Side-chain replacements in a minibinder against a type 11 methyltransferase

The target is a type 11 methyltransferase from Cyanobacteriota, and the sequence shown may be just one domain of the protein.

Target sequence: MEYEYQKKDAEYFQNVRQEMLDFIPFSSKTILDVGCGGGNFGKYLKEERNVEVWGVELDKDAASIAAQKLDKVICAAFTNSLDLPKSNFDCIVFNDVLEHMVDPYSALVYAKEILNKQGVVVASIPNVRYFDNIWNLLVKKNWEYSDWGILDKTHLRFFTKRSIISTFENLGYYVECIESINPLEKIHPRLVKRFNFLNIILLNKIEDMRYLQFAVVARPKN

Starting sequence of the 63-residue minibinder: FVEKILDDDDPESDPYADFIIAIASHYIREIEASGDTSEEARKRLAFFREALPAFEDWRRRRQ

Backbone model:
């Protein structure tokens, strides 16, 4: 079964995700962008660094666009059936991708085979505990899928900071870094004062809910 | 203070205020019952004792 993102508008495929650049090791020279969309992030990487970027993208129209920007693009689902070169990539990027997969676990196991010895996985993953989403669930008693955001109807897997760490560790990764990104101040500034006061009232126990996403850098053990 | 957090035109302001009132009331009761006189407890009690009536007054004015 394909992702539903072929039905998303062109704006979705034009998200560059520039904030993820800082999580990619400067020493990385060969990078795989899984779910590369129209290739905007990979093009950004090539403009900012001297790197070779491959892409994997399921949507044929997006993959065709990405092929004009990246060094190689494969139009397929990211699975071990792709027979990508073993020990080839310094970094494999999953920007907003793992949540769309039926089986992100097998994808992360396969990633270990195609990473070179010092390689890392870099991922951006939505935070199901994001304040707008939790408020909608608990107070507005609502859970409606839409075309974007935490409850994008193409999202199949939902993560917290804790479950991201345990997922990678259980699959044989060491999590070198996990950072909170895309705060409420950037995404829903109208909610900032309410969130800040509620967090103070709750003795700072909900600070993780400020952030729409986490950025993860993980290295295979051994 | 409250007007910086709440918007009279937003229907979510009423349940937000009710939630804050419940939380502040709970912590005031817990700190008072604990007998904790530490500096941290005194600061928290002062904070909640300022917040509670402010949100109660805002909520009352909307009846």
């Amino acid at each position: 079964m394909e992702y539903e993102y072929q039905k998303k508008d062109a704006e979705y495929f034009q998200n560059v995700r520039q904030e993820m650049l800082d999580f990619i090791p400067f020493s990385s020279k060969t990078i795989l962008d899984v779910g590369c969309g129209g290739g905007n992030f990979g093009k950004y990487l090539k403009e900012e660094r001297n790197v070779e970027v491959w892409g994997v993208e399921l949507d044929k129209d997006a993959a065709s666009i990405a092929a004009q920007k990246l060094d190689k693009v494969i139009c397929a689902a990211f699975t071990n059936s792709l027979d990508l070169p073993k020990s080839n990539f310094d970094c494999i990027v999953f920007n907003d991708v793992l949540e769309h997969m039926v089986d992100p676990y097998s994808a992360l196991v396969y990633a270990k085979e195609i990473l070179n010895k010092q390689g890392v996985v870099v991922a951006s993953i939505p935070n199901v505990r994001y304040f707008d989403n939790i408020w909608n669930l608990l107070v507005k008693k609502n859970w409606e899928y839409s075309d974007w955001g935490i409850l994008d109807k193409t999202h199949l897997r939902f993560f917290t900071k804790r479950s991201i760490i345990s997922t990678f560790e259980n699959l044989g990764y060491y999590v070198e870094c996990i950072e909170s990104i895309n705060p409420l101040e950037k995404i829903h500034p109208r909610l900032v004062k309410r969130f800040n006061f509620l967090n103070i009232i709750l003795l700072n126990k909900i600070e993780d809910m400020r952030y729409l996403q986490f950025a993860v850098v993980a290295r295979p053990k051994n | 203070f409250v007007e910086k957090i709440l918007d009279d035109d937003d229907p979510e302001s009423d349940p937000y205020a009710d939630f804050i009132i419940a939380i502040a009331s709970h912590y005031i009761r817990e700190i008072e019952a604990s007998g904790d006189t530490s500096e941290e407890a005194r600061k928290r009690l002062a904070f909640f004792r300022e917040a509670l009536p402010a949100f109660e007054d805002w909520r009352r004015r909307r009846q």

The site on the target is mostly helical. Its helices supply Trp135, Val139, Lys140, Lys193, Arg194, Phe197, Leu198, Ile200, Ile201 and Leu202, and a loop adds Leu203. The binder faces it with an N-terminal loop and two helices.

Every structure and every change in binding described here is computed, and none has been checked by measurement. Each variant is made from, and compared with, the parent sequence, meaning the best design up to that point.

Q: The replacement p.Lys4Asp reverses the charge of a binder loop residue that only grazes target Lys193. In the model, does it tighten or loosen the complex?

A: It tightens the modelled complex, and this variant becomes the parent sequence. Asp4 also just grazes Lys193, so direct contact does not explain the gain. A likely reason is electrostatic, since a negative charge now sits where a positive one could repel the target lysine.

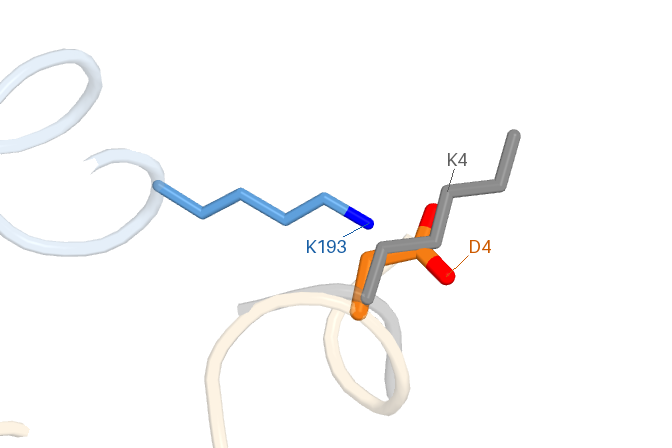
Close-up of p.Lys4Asp beside target Lys193, with the old side chain gray, the new one orange and the target residue blue. The close-ups each come from a single predicted structure, whose polar contacts are dashed; the description keeps to bonds found in a majority of the models.

Q: Phe19, in the binder's first helix, rests against target Leu198. Is the p.Phe19Tyr variant predicted to be a better binder than the parent sequence?

A: No, it is predicted to be a far poorer binder, and Phe19 stays. The variant cannot be placed reliably on the target, so its contacts are unknown. The added hydroxyl may be too polar or too bulky for this nonpolar spot.

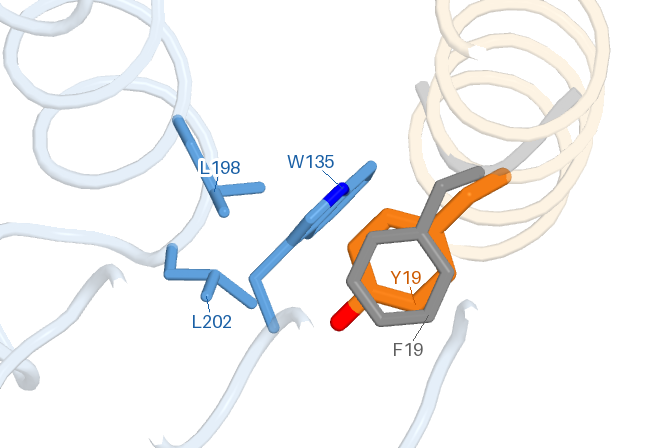
The p.Phe19Tyr variant laid onto the parent's pose, with target Trp135, Leu198 and Leu202.

Q: Binder Ser13, in the first helix, forms a hydrogen bond with target Arg194. True or false: p.Ser13Gln would outperform the parent sequence in predicted binding.

A: False, it is predicted to underperform, so Ser13 is kept. Gln13 makes no consistent contact with the target, and binder Ile20 loses its contact with target Leu198. Glutamine can form hydrogen bonds too, but is probably too long to reproduce this one.

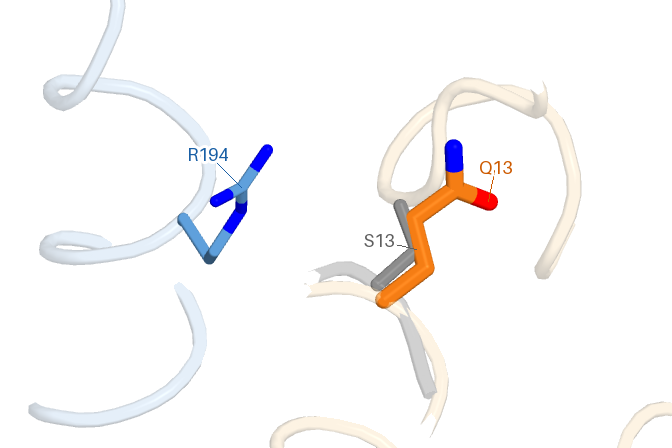
The replacement p.Ser13Gln, shown with target Arg194.

Q: Tyr16, in the binder's first helix, lies against target Trp135 and Arg194 and hydrogen-bonds to the backbone of Arg194 and Leu198. How does predicted affinity change with p.Tyr16Trp?

A: Predicted affinity falls steeply, and the parent sequence stands. No trustworthy bound arrangement emerges. Tryptophan is aromatic but larger and has no hydroxyl, so it probably cannot match tyrosine's fit or its bonds to the target backbone.

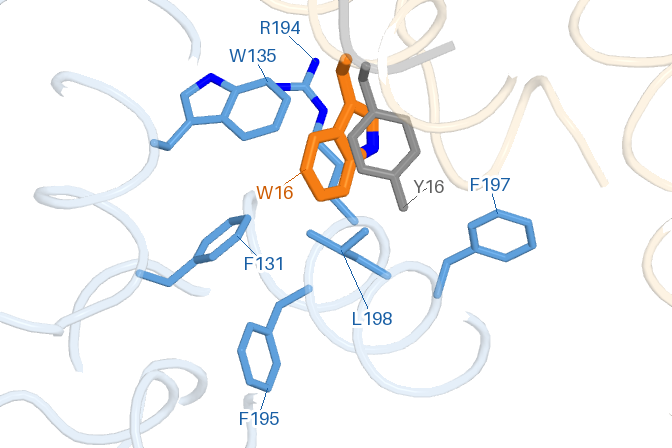
The replacement p.Tyr16Trp among target Phe131, Trp135, Arg194, Phe195, Phe197 and Leu198.

Q: The replacement p.Tyr16Phe retains the ring that lies against target Trp135 and Arg194 and removes the hydroxyl. Compared with the parent sequence, does predicted binding improve?

A: No, predicted binding declines sharply, and Tyr16 is retained. The binder's position on the target is again uncertain. Because only the hydroxyl differs, the result suggests that hydrogen bonding to the target backbone is central to this residue's role.

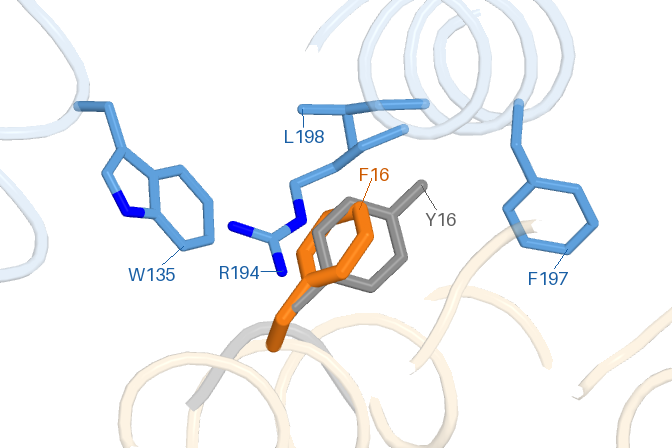
The replacement p.Tyr16Phe with target Trp135, Arg194, Phe197 and Leu198.

Q: Arg44, in the binder's second helix, leans on Leu203 in a target loop. Does p.Arg44Gln tighten or loosen the modelled complex?

A: Neither; predicted binding is about the same, and the parent sequence keeps Arg44. Gln44 still touches Leu203. The contact presumably uses the hydrocarbon stretch that both side chains share, with little need for the charge.

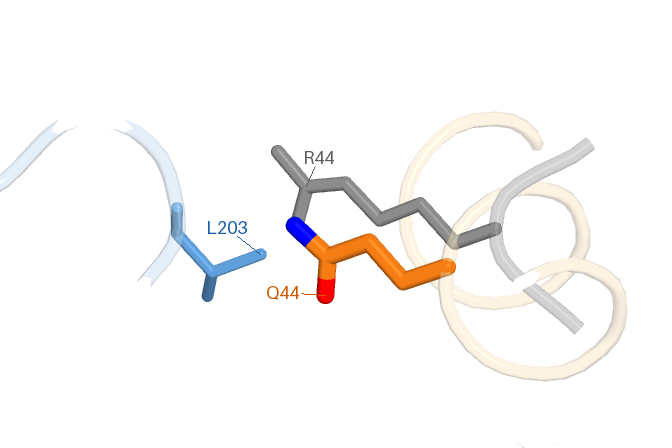
The replacement p.Arg44Gln next to target Leu203.

Q: Binder Phe55, also in the second helix, packs against target Phe197. True or false: the p.Phe55Arg variant is expected to bind better than the parent sequence.

A: False, it is expected to bind far worse and is set aside. The model gives no dependable placement for it. The likely cost is the exchange of a contact between aromatic rings for a flexible, charged group beside a hydrophobic surface.

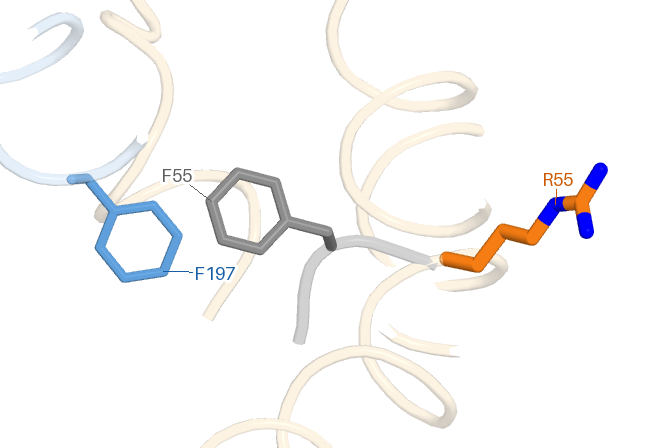
The p.Phe55Arg variant superimposed on the parent's pose, with target Phe197.

Q: Ile23, in the binder's first helix, nestles against target Ile201 and Leu202. What change in predicted affinity results from p.Ile23Gln?

A: Predicted affinity drops a long way, so Ile23 remains. There is no reliable complex to inspect. The two aliphatic target side chains offer an amide no hydrogen-bond partner, so burying glutamine against them is probably costly.

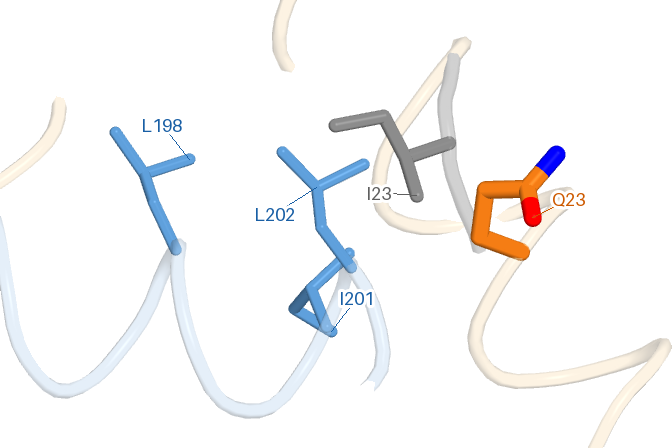
The replacement p.Ile23Gln with target Leu198, Ile201 and Leu202.

Q: Phe48, in the binder's second helix, contacts target Ile201. Relative to the parent sequence, does p.Phe48Tyr improve computed binding?

A: Yes, computed binding improves, and Tyr48 joins Asp4 in the parent sequence. The tyrosine keeps the contact with Ile201 and adds a hydrogen bond to its backbone, while binder Tyr27 loses contact with target Leu203. The new bond plausibly accounts for the gain. Compared with the same exchange at binder position 19, this suggests that an added hydroxyl helps when it has a partner within reach.

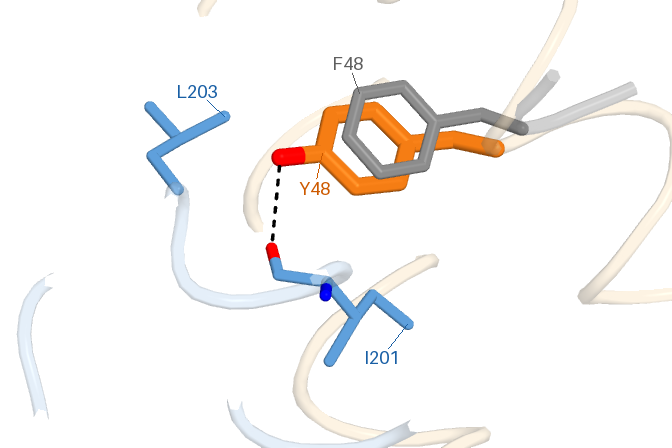
The replacement p.Phe48Tyr beside target Ile201 and Leu203.

Q: Ala24, in the binder's first helix, scarcely reaches target Ile201. In the model, does p.Ala24Gln tighten or loosen the complex?

A: It loosens the modelled complex and is not carried forward. Gln24 only brushes target Phe197 and Ile201. Elsewhere, binder Phe19 gains contact with target Trp135, and binder Pro15 loses contact with target Val139. The glutamine probably brings a polar group to a nonpolar patch without packing well enough to compensate.

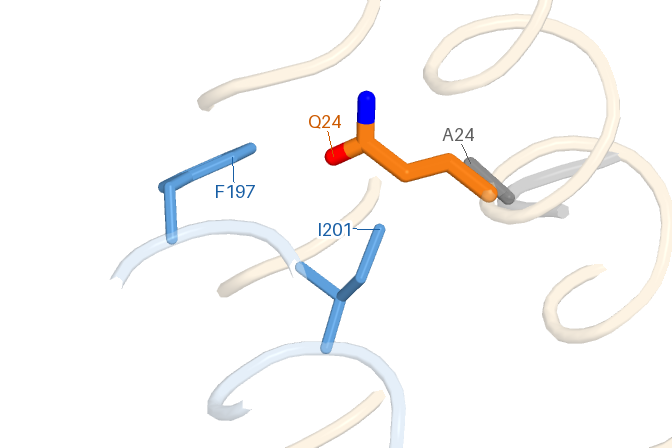
The replacement p.Ala24Gln with target Phe197 and Ile201.

Q: Asp10, in the binder's loop, forms a salt bridge with target Arg194. Does the model rate the p.Asp10Asn variant a better binder than the parent sequence?

A: No, it is modelled as a poorer binder, and Asp10 stays. Asn10 has only marginal contact with Arg194. The two side chains are nearly the same size, which points to the lost charge and salt bridge as the cause.

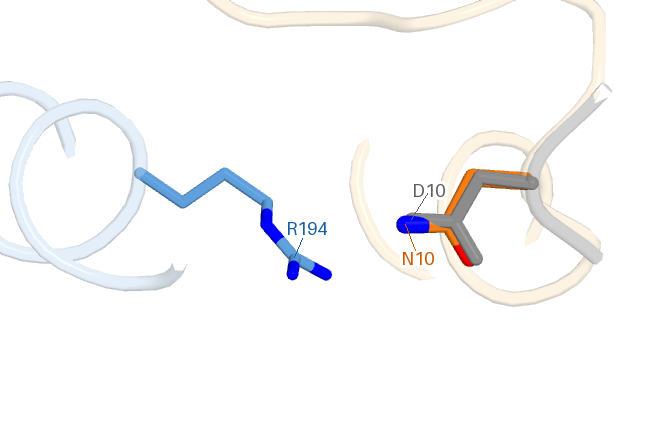
The replacement p.Asp10Asn near target Arg194.

Q: Pro15, in the binder's first helix, sits against target Val139. True or false: p.Pro15Phe would outperform the parent sequence in predicted binding.

A: False, the two roughly tie in the prediction, and Pro15 is kept. Phe15 also meets Val139, and new packing appears between binder Glu12 and target Trp135 and between binder Tyr16 and target Leu198. These extra contacts bring no clear benefit, so the position may simply tolerate either nonpolar shape.

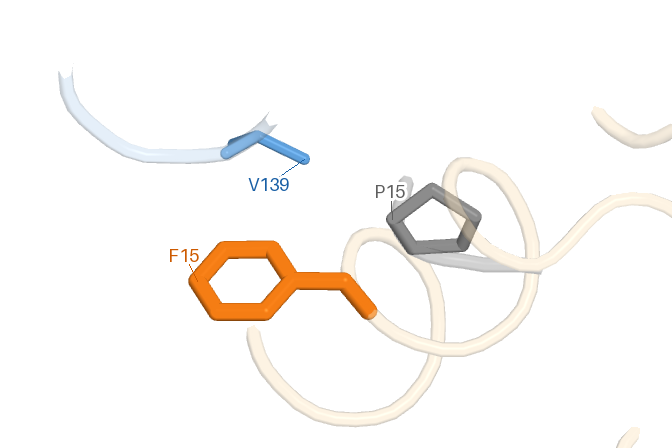
The replacement p.Pro15Phe beside target Val139.

Q: In the current parent sequence, binder Tyr16 lies against target Trp135 and Arg194 and hydrogen-bonds to the Arg194 backbone. What happens to predicted affinity with p.Tyr16Gln?

A: Predicted affinity falls greatly, and the parent sequence is unchanged. The model finds no convincing way to seat this variant. Together with the tryptophan and phenylalanine results, this suggests that the position needs both a ring and a precisely placed hydroxyl.

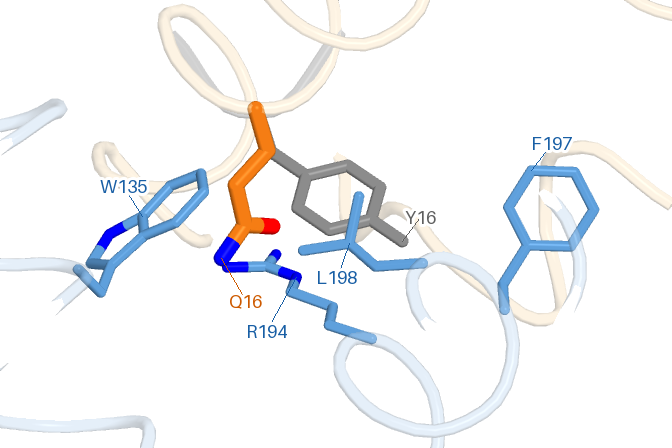
The p.Tyr16Gln variant overlaid on the parent's pose, with target Trp135, Arg194, Phe197 and Leu198.

Q: The replacement p.Ala24Leu enlarges the binder's first-helix alanine that scarcely reaches target Ile201. Is predicted binding improved over the parent sequence?

A: Yes, predicted binding improves, and Leu24 enters the parent sequence. The leucine packs against Ile201. Binder Phe19 gains contact with target Trp135, and binder Tyr27 with target Leu202, while binder Pro15, Ile23 and Phe47 lose contact with target Val139, Leu202 and Ile201, respectively. Since glutamine fares worse here, the gain probably comes from filling the space with a nonpolar group rather than from size alone.

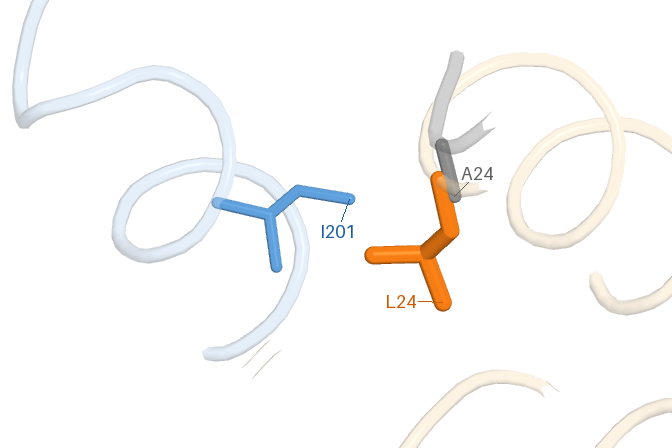
The replacement p.Ala24Leu next to target Ile201.

Q: With Leu24 and Tyr48 in place, binder Ser13 still hydrogen-bonds to target Arg194. In this background, is p.Ser13Gln predicted to give a better binder than the parent sequence?

A: No, it is again predicted to give a poorer one, so Ser13 stays. Gln13 hardly reaches Arg194, and the backbone of binder Ile5 loses its hydrogen bond to that arginine. The decline in both backgrounds suggests that the short serine suits the local geometry.

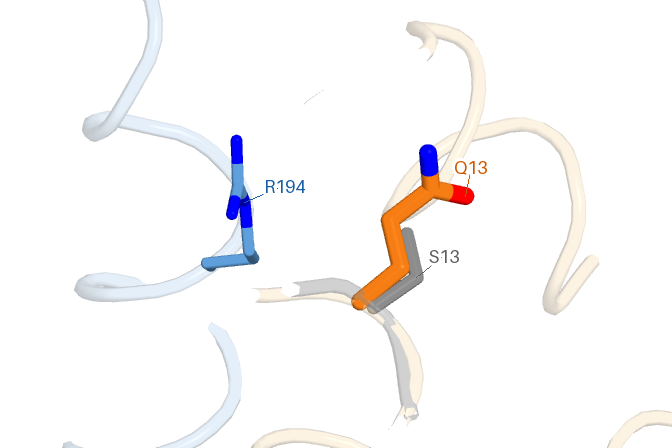
Close-up of p.Ser13Gln with target Arg194.

The best design overall is p.Lys4Asp + p.Ala24Leu + p.Phe48Tyr. It is predicted to bind far better than the starting design, and its interface is modelled with confidence.

Final sequence: FVEDILDDDDPESDPYADFIIAILSHYIREIEASGDTSEEARKRLAFYREALPAFEDWRRRRQ

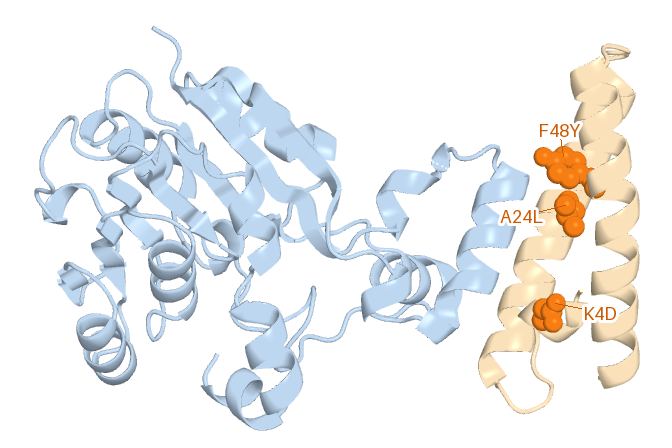
The whole final complex, with the target pale blue, the binder pale orange and the side chains that differ from the start as orange spheres.

The predictions favor a binder that covers the target's hydrophobic surface, especially Phe197, Leu198 and Ile201, with nonpolar side chains: phenylalanine at binder positions 19 and 55, isoleucine at 23 and leucine at 24. Binder Ile5, Ile20, Tyr27 and Phe47 extend this cover, and binder Glu12 bonds to target Trp135 and Lys140, though no variant tests these residues.

Among polar contacts, the predictions favor binder Tyr16 and Tyr48, which combine packing with hydrogen bonds to the target backbone. They also favor the binder's acidic Asp10 and small Ser13 at target Arg194, and its Asp4 near target Lys193. Binder positions 15 and 44 each tolerate the one alternative tried. The changes to avoid are replacing Tyr16, putting polar or charged groups at 19, 23, 24 or 55, neutralizing Asp10 and lengthening Ser13.